# Fitting a nanobody to a plasmid stabilization system protein

A phenylalanine sits on a helix of the target, a plasmid stabilization system protein, with leucines and isoleucines close by. The same helix carries several acidic residues, and a second helix and a short strand complete the site. All structures here, and all verdicts on whether binding rises, falls or holds, are computed rather than measured.

Target sequence: MTRIELAPEVADDFEWILDHLDHYRANDPAARIREIIDAIGVLASNPLIGRPTDNDNRELVIGRRSHGYLALYRYVAGIDTVFVLAVRSQREAGFER

Starting nanobody: EVQLVESGGGVVQPGRSLRLSCAASGFTFSGYAMHWVRQAPGKGLEWIGYIFLFVYTVYNPSLKSLVTISRDDSTNTLYLQMNSLRAEDTAIYYCAKLEGHFLFFTSPADPDYWGKGTLVTVSS

Predicted structure:
């Protein structure tokens, strides 16, 4: 049973994504958020599926290229836990936290 | 500090619907997944489900068709809508939260904070 913990900042990332989608009048912003969370949920059964990056972190690519997101995470095998560190849009210029 | 206060319980007839509320204070409500748990007389705790970011809900599969969880972050209130109530739904209903920001996709959390509960009695 792999646990998934969100860093406190990730709630802010979701709020920013939701606000951005509302601002641009996207169809069903709540459905986009649900898609992102469901994709992160795959890590509970596949914690190593994301692309390895620096410092034992991994990136999960979420969604289609027109609506893509990235989840930065780390899997700590000793406690069987995924720590989601950030979520961001692939298409936002220079997006940083 | 963290306070969770359930309300809306009472005696209802079988087949009726009931909406429970949980008033939350002492923490940033919108940042946490919020849970409902119930305990029938003489039984153990049964997890009902949770909601995160007003849009993402996970339910106990055995209860999924009977309940809907919602939240209003502007009033710091969690809701449980129950439909087609049966005698077996008689229980004390609790809202609850965890210390951390966990999402559970495969199993329920063991929440760290609980309300006092509200009693729902389904009886003709």
């Amino acid at each position: 049973m792999t646990r998934i913990e969100l860093a406190p900042e990730v709630a802010d990332d979701f709020e920013w994504i939701l606000d951005h989608l509302d601002h641009y009048r996207a169809n069903d912003p709540a459905a986009r958020i649900r898609e992102i969370i469901d994709a992160i949920g795959v890590l509970a059964s596949n914690p190593l599926i994301g692309r390895p990056t620096d410092n034992d972190n991994r990136e999960l690519v979420i969604g289609r290229r027109s609506h893509g997101y990235l989840a930065l995470y780390r899997y700590v095998a000793g406690i069987d836990t995924v720590f989601v560190l950030a979520v961001r849009s692939q298409r936002e210029a220079g997006f940083e936290r | 500090e963290v306070q969770l206060v359930e309300s809306g319980g009472g005696v209802v007839q079988p087949g009726r619907s009931l909406r429970l509320s949980c008033a939350a204070s002492g923490f940033t409500f919108s940042g946490y997944a919020m849970h409902w748990v119930r305990q029938a007389p003489g039984k153990g705790l049964e997890w009902i489900g949770y909601i995160f970011l007003f849009v993402y809900t996970v339910y106990n599969p055995s209860l999924k068709s009977l309940v809907t969880i919602s939240r209003d972050d502007s009033t710091n209130t969690l809701y449980l809508q129950m439909n087609s109530l049966r005698a077996e739904d008689t229980a004390i209903y609790y809202c609850a939260k965890l210390e951390g920001h966990f999402l559970f996709f495969t199993s329920p959390a063991d929440p760290d904070y609980w309300g006092k509960g509200t009693l729902v009695t389904v009886s003709s």

Numbering runs sequentially along each chain, with no antibody scheme. The binder's CDR2 loop lies against the helices, while CDR3 follows the strand. Each mutant is made from the best design so far, the incumbent, and compared with it.

## CDR1 and CDR2 against the helices

Would V55R be expected to raise or lower binding relative to the starting design? Lower it, most likely by a lot. The binder's V55 rests against target A30, I33 and R34, and the mutant finds no reliable pose. A long, positive side chain may be unwelcome beside R34.

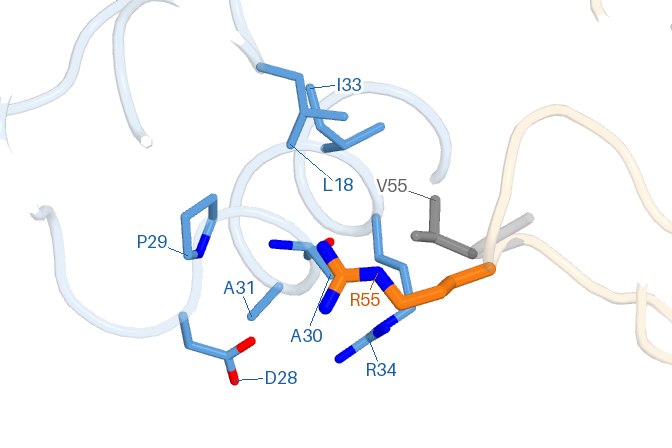
V55R overlaid on the earlier pose near target A30, I33 and R34, with the old side chain gray, the new one orange and the target's residues blue. Dashes in these pictures mark polar contacts in a single prediction; the description keeps to bonds found in a majority of the models.

If the G31R mutant were built, would it beat the incumbent? The prediction is yes, and G31R is carried forward. In CDR1, glycine only grazes target A11, whereas arginine lies against P8 and A11 and forms a salt bridge with D12. Its hydrocarbon stem and charged tip both seem useful. Meanwhile, binder F104 takes over from F105 against target I4 and G41.

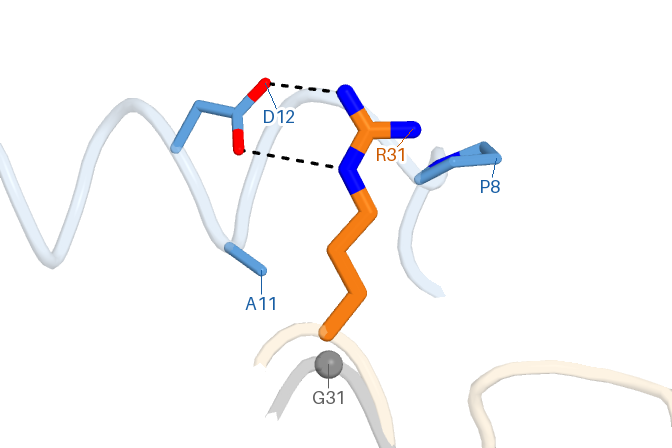
G31R with target P8, A11 and D12.

Is it fair to say that L53G/Y56W/G100L outperforms the new incumbent? No, it is predicted to do far worse. Beforehand, binder L53 meets target F14, Y56 meets R34, I37 and D38, and G100 skims E5. The mutant cannot be placed with confidence. Lost packing or added bulk could be responsible, but the substitutions cannot be separated.

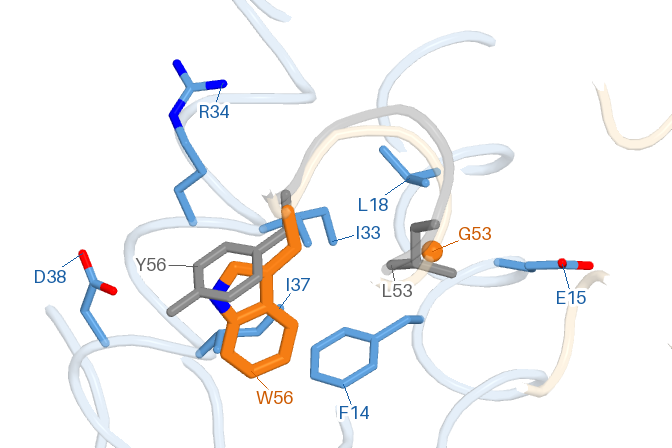
Y56W and L53G overlaid on the earlier pose near target F14, R34, I37 and D38.

True or false: F52R/L53V/V55K changes binding very little? False; predicted binding deteriorates sharply. Binder F52 nestles among target L6, A11, F14 and I37, with L53 on F14 and V55 on A30 and I33. No convincing complex remains. Putting charge into these oily surroundings is a plausible cause, though no single substitution can be blamed.

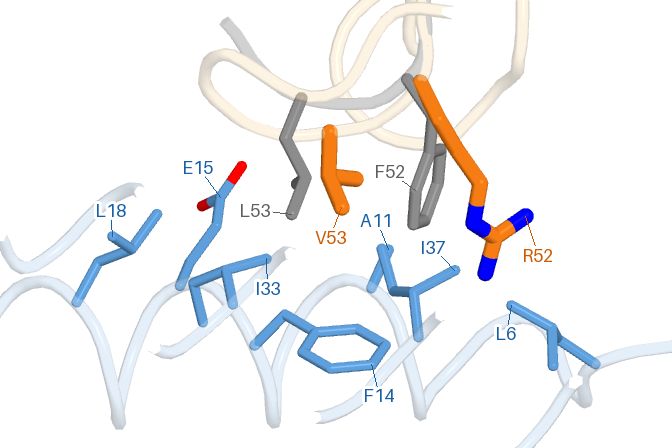
F52R and L53V overlaid on the earlier pose near target L6, A11, F14 and I37.

If F54R went into the binder, would the complex be more or less stable? About equally stable, as modelled, so F54 stays. Arginine keeps phenylalanine's contact with target L18 and adds salt bridges to E15 and D19, while CDR3 loses packing against P8 and E5. Exposed salt bridges often bring little net gain, because water already serves those charges well.

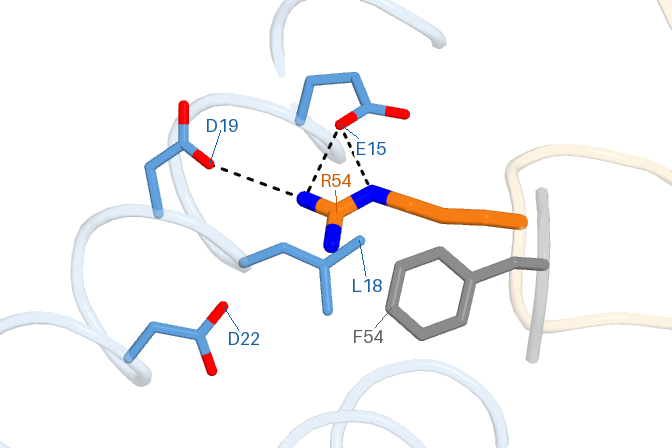
F54R with target E15, L18, D19 and D22.

Would R31W strengthen the binder's grip? No, the predicted grip is much weaker. Arginine's contacts with target P8, A11 and D12 give way to an uncertain pose. Tryptophan offers bulk but no salt bridge, which suggests that filling space is not enough here.

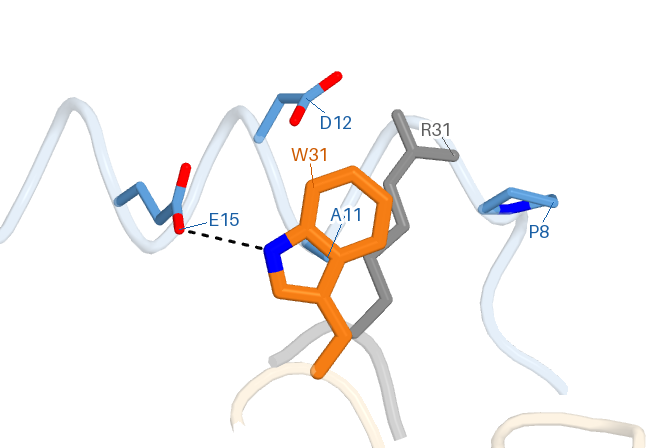
R31W with target P8, A11, D12 and E15.

## CDR3 along the strand

Should S30R/F102N/L103I raise or lower binding? Raise it greatly, by the computation, and all three substitutions join the incumbent. Binder R30 turns serine's glancing contact with target E15 into a salt bridge. N102 only brushes the strand where phenylalanine leaned on R3 and E5, and I103 keeps leucine's contacts with L6 and I37. The new charge pair is an attractive explanation, but the credit belongs to the set.

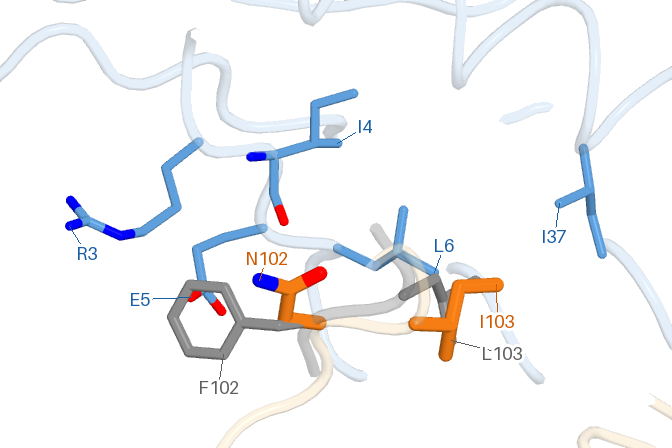
L103I and F102N with target R3, I4, E5, L6 and I37.

Once built, would Y56P/N102S/F104S beat this incumbent? Probably not; it is expected to fall far short. No dependable pose emerges. Besides altering the light strand contact at 102, the mutant removes two binder rings: Y56 from target R34 and I37, and F104 from I4, I37, I40 and G41. Proline and serine probably cannot cover that surface.

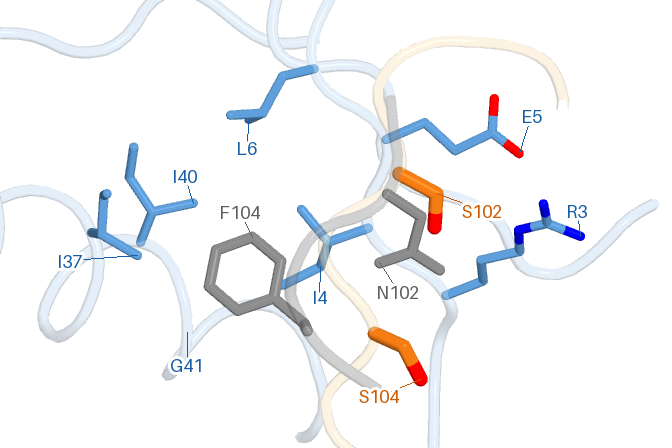
F104S and N102S with target R3, I4, I37, I40 and G41.

Can we say that N102Y outperforms the incumbent? No, it underperforms badly in the prediction. Where asparagine hardly meets the strand, tyrosine lies against target R3 and E5 and hydrogen-bonds to R3. Binder V55 also trades its L18 contact for a backbone hydrogen bond to R34. These contacts do not explain so large a loss.

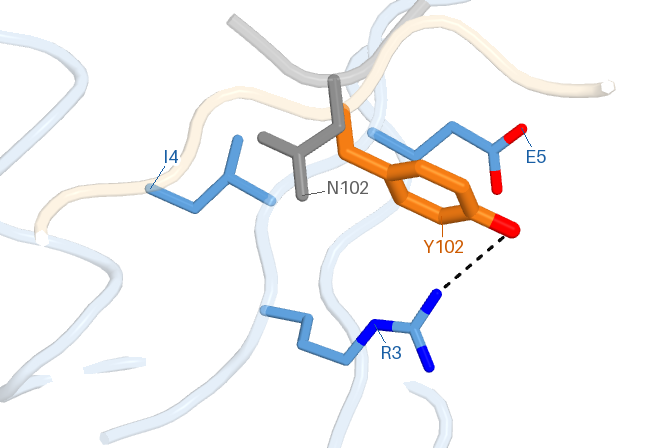
N102Y with target R3, I4 and E5.

True or false: T57I/L98G/H101G leaves binding much as it is? False; computed binding drops steeply. Binder H101 rests on target L6 and P8, whereas glycine offers only a backbone hydrogen bond to L6. Position 57 loses a faint contact with R34, and 98 has no lasting contact either way. Lost packing and a floppier CDR3 may both contribute.

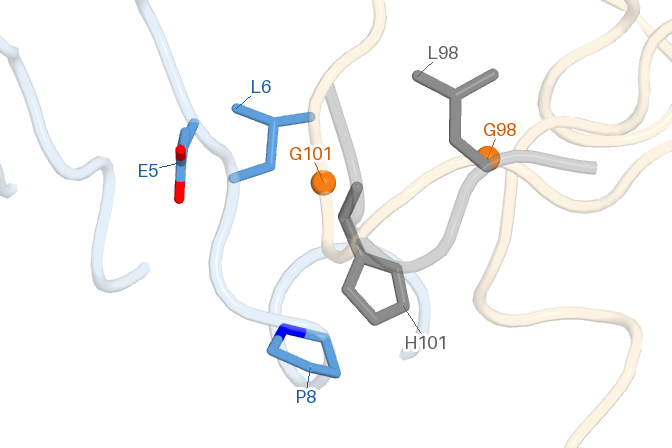
H101G and L98G with target E5, L6 and P8.

## The hydrophobic centre and its surroundings

With F52I in the binder, would the complex be more or less stable? Much less stable, the prediction says. Phenylalanine reaches target L6, A11, F14 and I37, but isoleucine merely grazes L6 and I37, and binder I103 loses I37 too. Hydrophobicity alone seems insufficient without the reach of a ring.

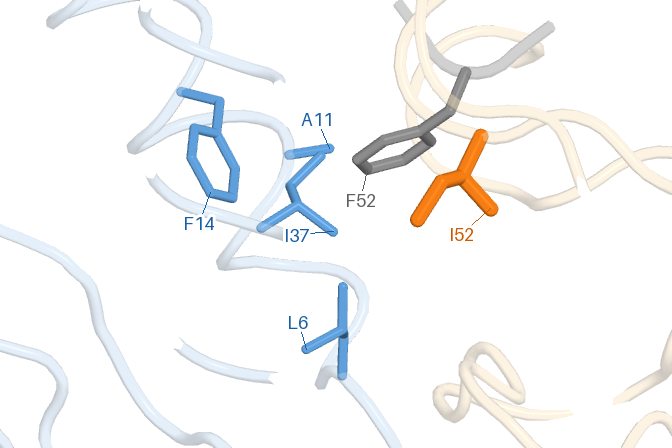
F52I with target L6, A11, F14 and I37.

Would N102D tighten the binder's hold? No, it is expected to loosen it. Aspartate replaces asparagine's light touch with a salt bridge to target R3, so the contacts alone do not explain the result. Nearby target E5 may repel the new negative charge.

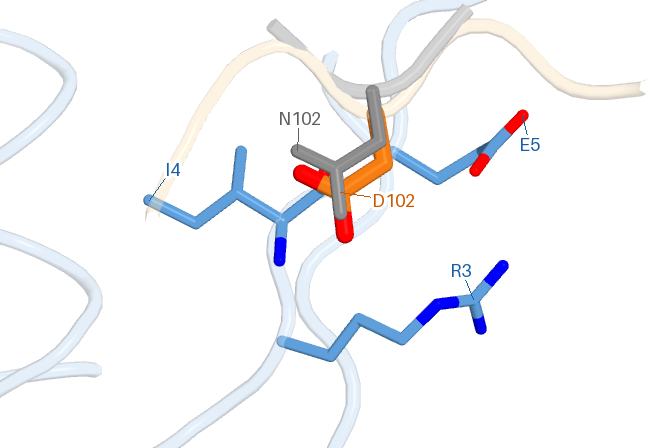
N102D with target R3, I4 and E5.

Is L98P expected to raise or lower binding? Lower it, most likely. Neither residue makes a lasting contact with the target, so the effect is presumably indirect. Proline restricts the backbone and could distort the base of CDR3.

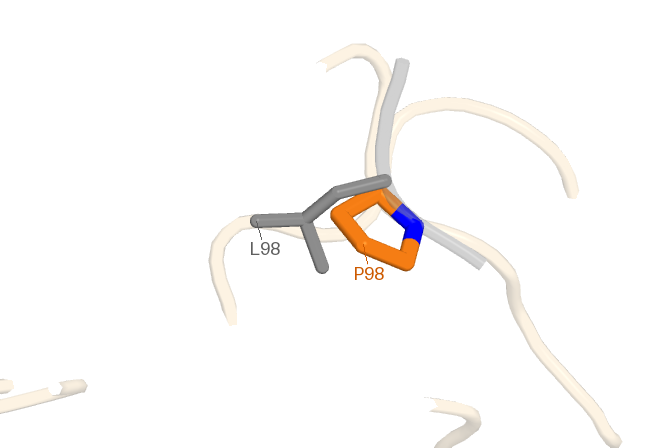
L98P, with no target residue close enough to draw.

Would an F52Y mutant beat the incumbent? By prediction, yes, and it becomes the incumbent. Tyrosine preserves the ring's contacts with target L6, A11, F14 and I37 and adds a hydrogen bond to the backbone of A11. Unlike isoleucine, it appears to fill the site while also finding a polar partner.

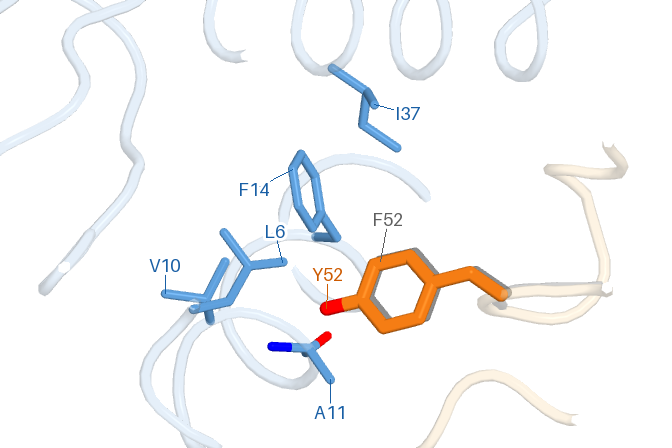
F52Y with target L6, V10, A11, F14 and I37.

## The flanks of the site

Is it accurate to say that R30H/N102F/F104W outperforms the incumbent? No, its modelled binding is far poorer. Binder R30's salt bridges, now to target D12 and E15, become a hydrogen bond and a packing contact. W104 loses phenylalanine's seat on I4, I37, I40 and G41, and F102 returns a ring to R3 and E5. Any of these could hurt.

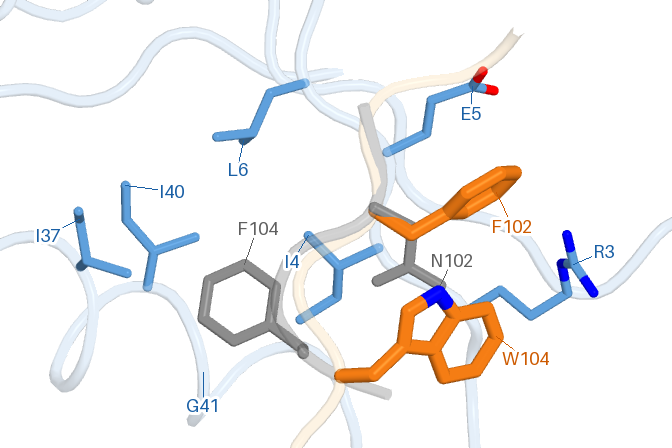
F104W and N102F with target R3, I4, E5, I37, I40 and G41.

True or false: Y52I/Y56W/F104T makes little difference? False; predicted binding is far weaker, with no trustworthy pose. All three original binder rings touch target I37, and together they span the surface from F14 to G41. Isoleucine at 52 is already costly alone, but its share here is unknown.

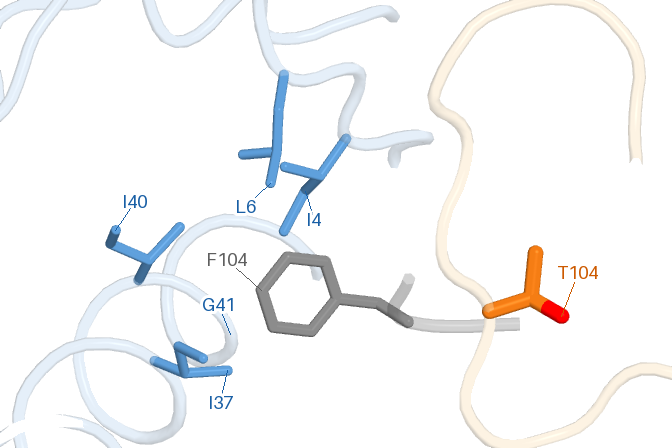
F104T overlaid on the earlier pose near target I4, L6, I37, I40 and G41.

If F54R/V55D/P111L went in, would the complex gain or lose stability? It is predicted to gain, and the substitutions are kept. Binder R54 retains the contact with target L18 and pairs with E15, D19 and D22, while R30 gives up E15. D55 only skims A30, where valine covered L18, A30 and I33, and position 111 has no steady contact before or after. Since F54R alone is about neutral in an earlier incumbent, the benefit may depend on its companions or on the changed background.

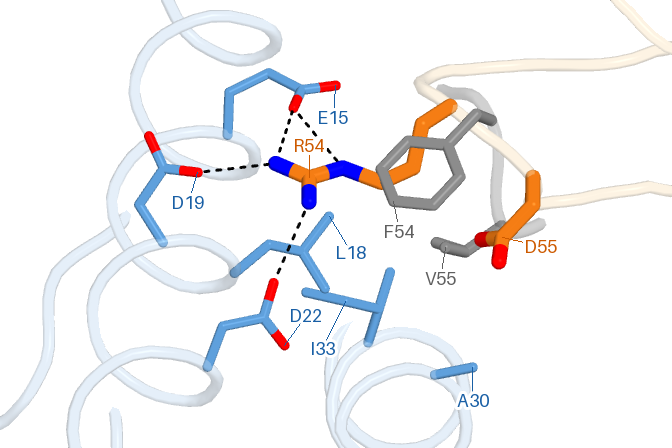
F54R and V55D with target E15, L18, D19, D22, A30 and I33.

## The whole interface

This last mutant is the best design overall, predicted to bind far better than the start. It carries S30R/G31R/F52Y/F54R/V55D/F102N/L103I/P111L.

Final sequence: EVQLVESGGGVVQPGRSLRLSCAASGFTFRRYAMHWVRQAPGKGLEWIGYIYLRDYTVYNPSLKSLVTISRDDSTNTLYLQMNSLRAEDTAIYYCAKLEGHNIFFTSPADLDYWGKGTLVTVSS

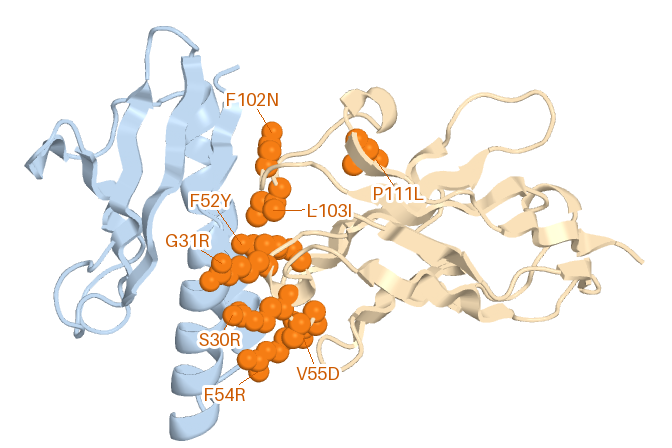
The final complex, with the target pale blue, the binder pale orange and side chains that differ from the start as orange spheres.

The predictions favor a hydrophobic centre with a positive rim. Binder position 52 wants an aromatic ring against target L6, A11 and F14, preferably tyrosine, although its hydrogen bond is absent from the final model. Around it, the binder's L53 covers F14, Y56 covers R34 and I37, I103 covers L6 and I37, and F104 covers I4, I37, I40 and G41, while H101 pairs with the strand backbone. These five are changed only in combinations, so their individual needs are less certain.

Along the target's acidic helix, the predictions favor arginine, most clearly at binder position 31 and, alongside other substitutions, at 30 and 54. At 102 they prefer small, neutral asparagine to tyrosine or aspartate, despite its sparse contacts. They argue against tryptophan at 31, isoleucine at 52, arginine at 55 and proline at 98.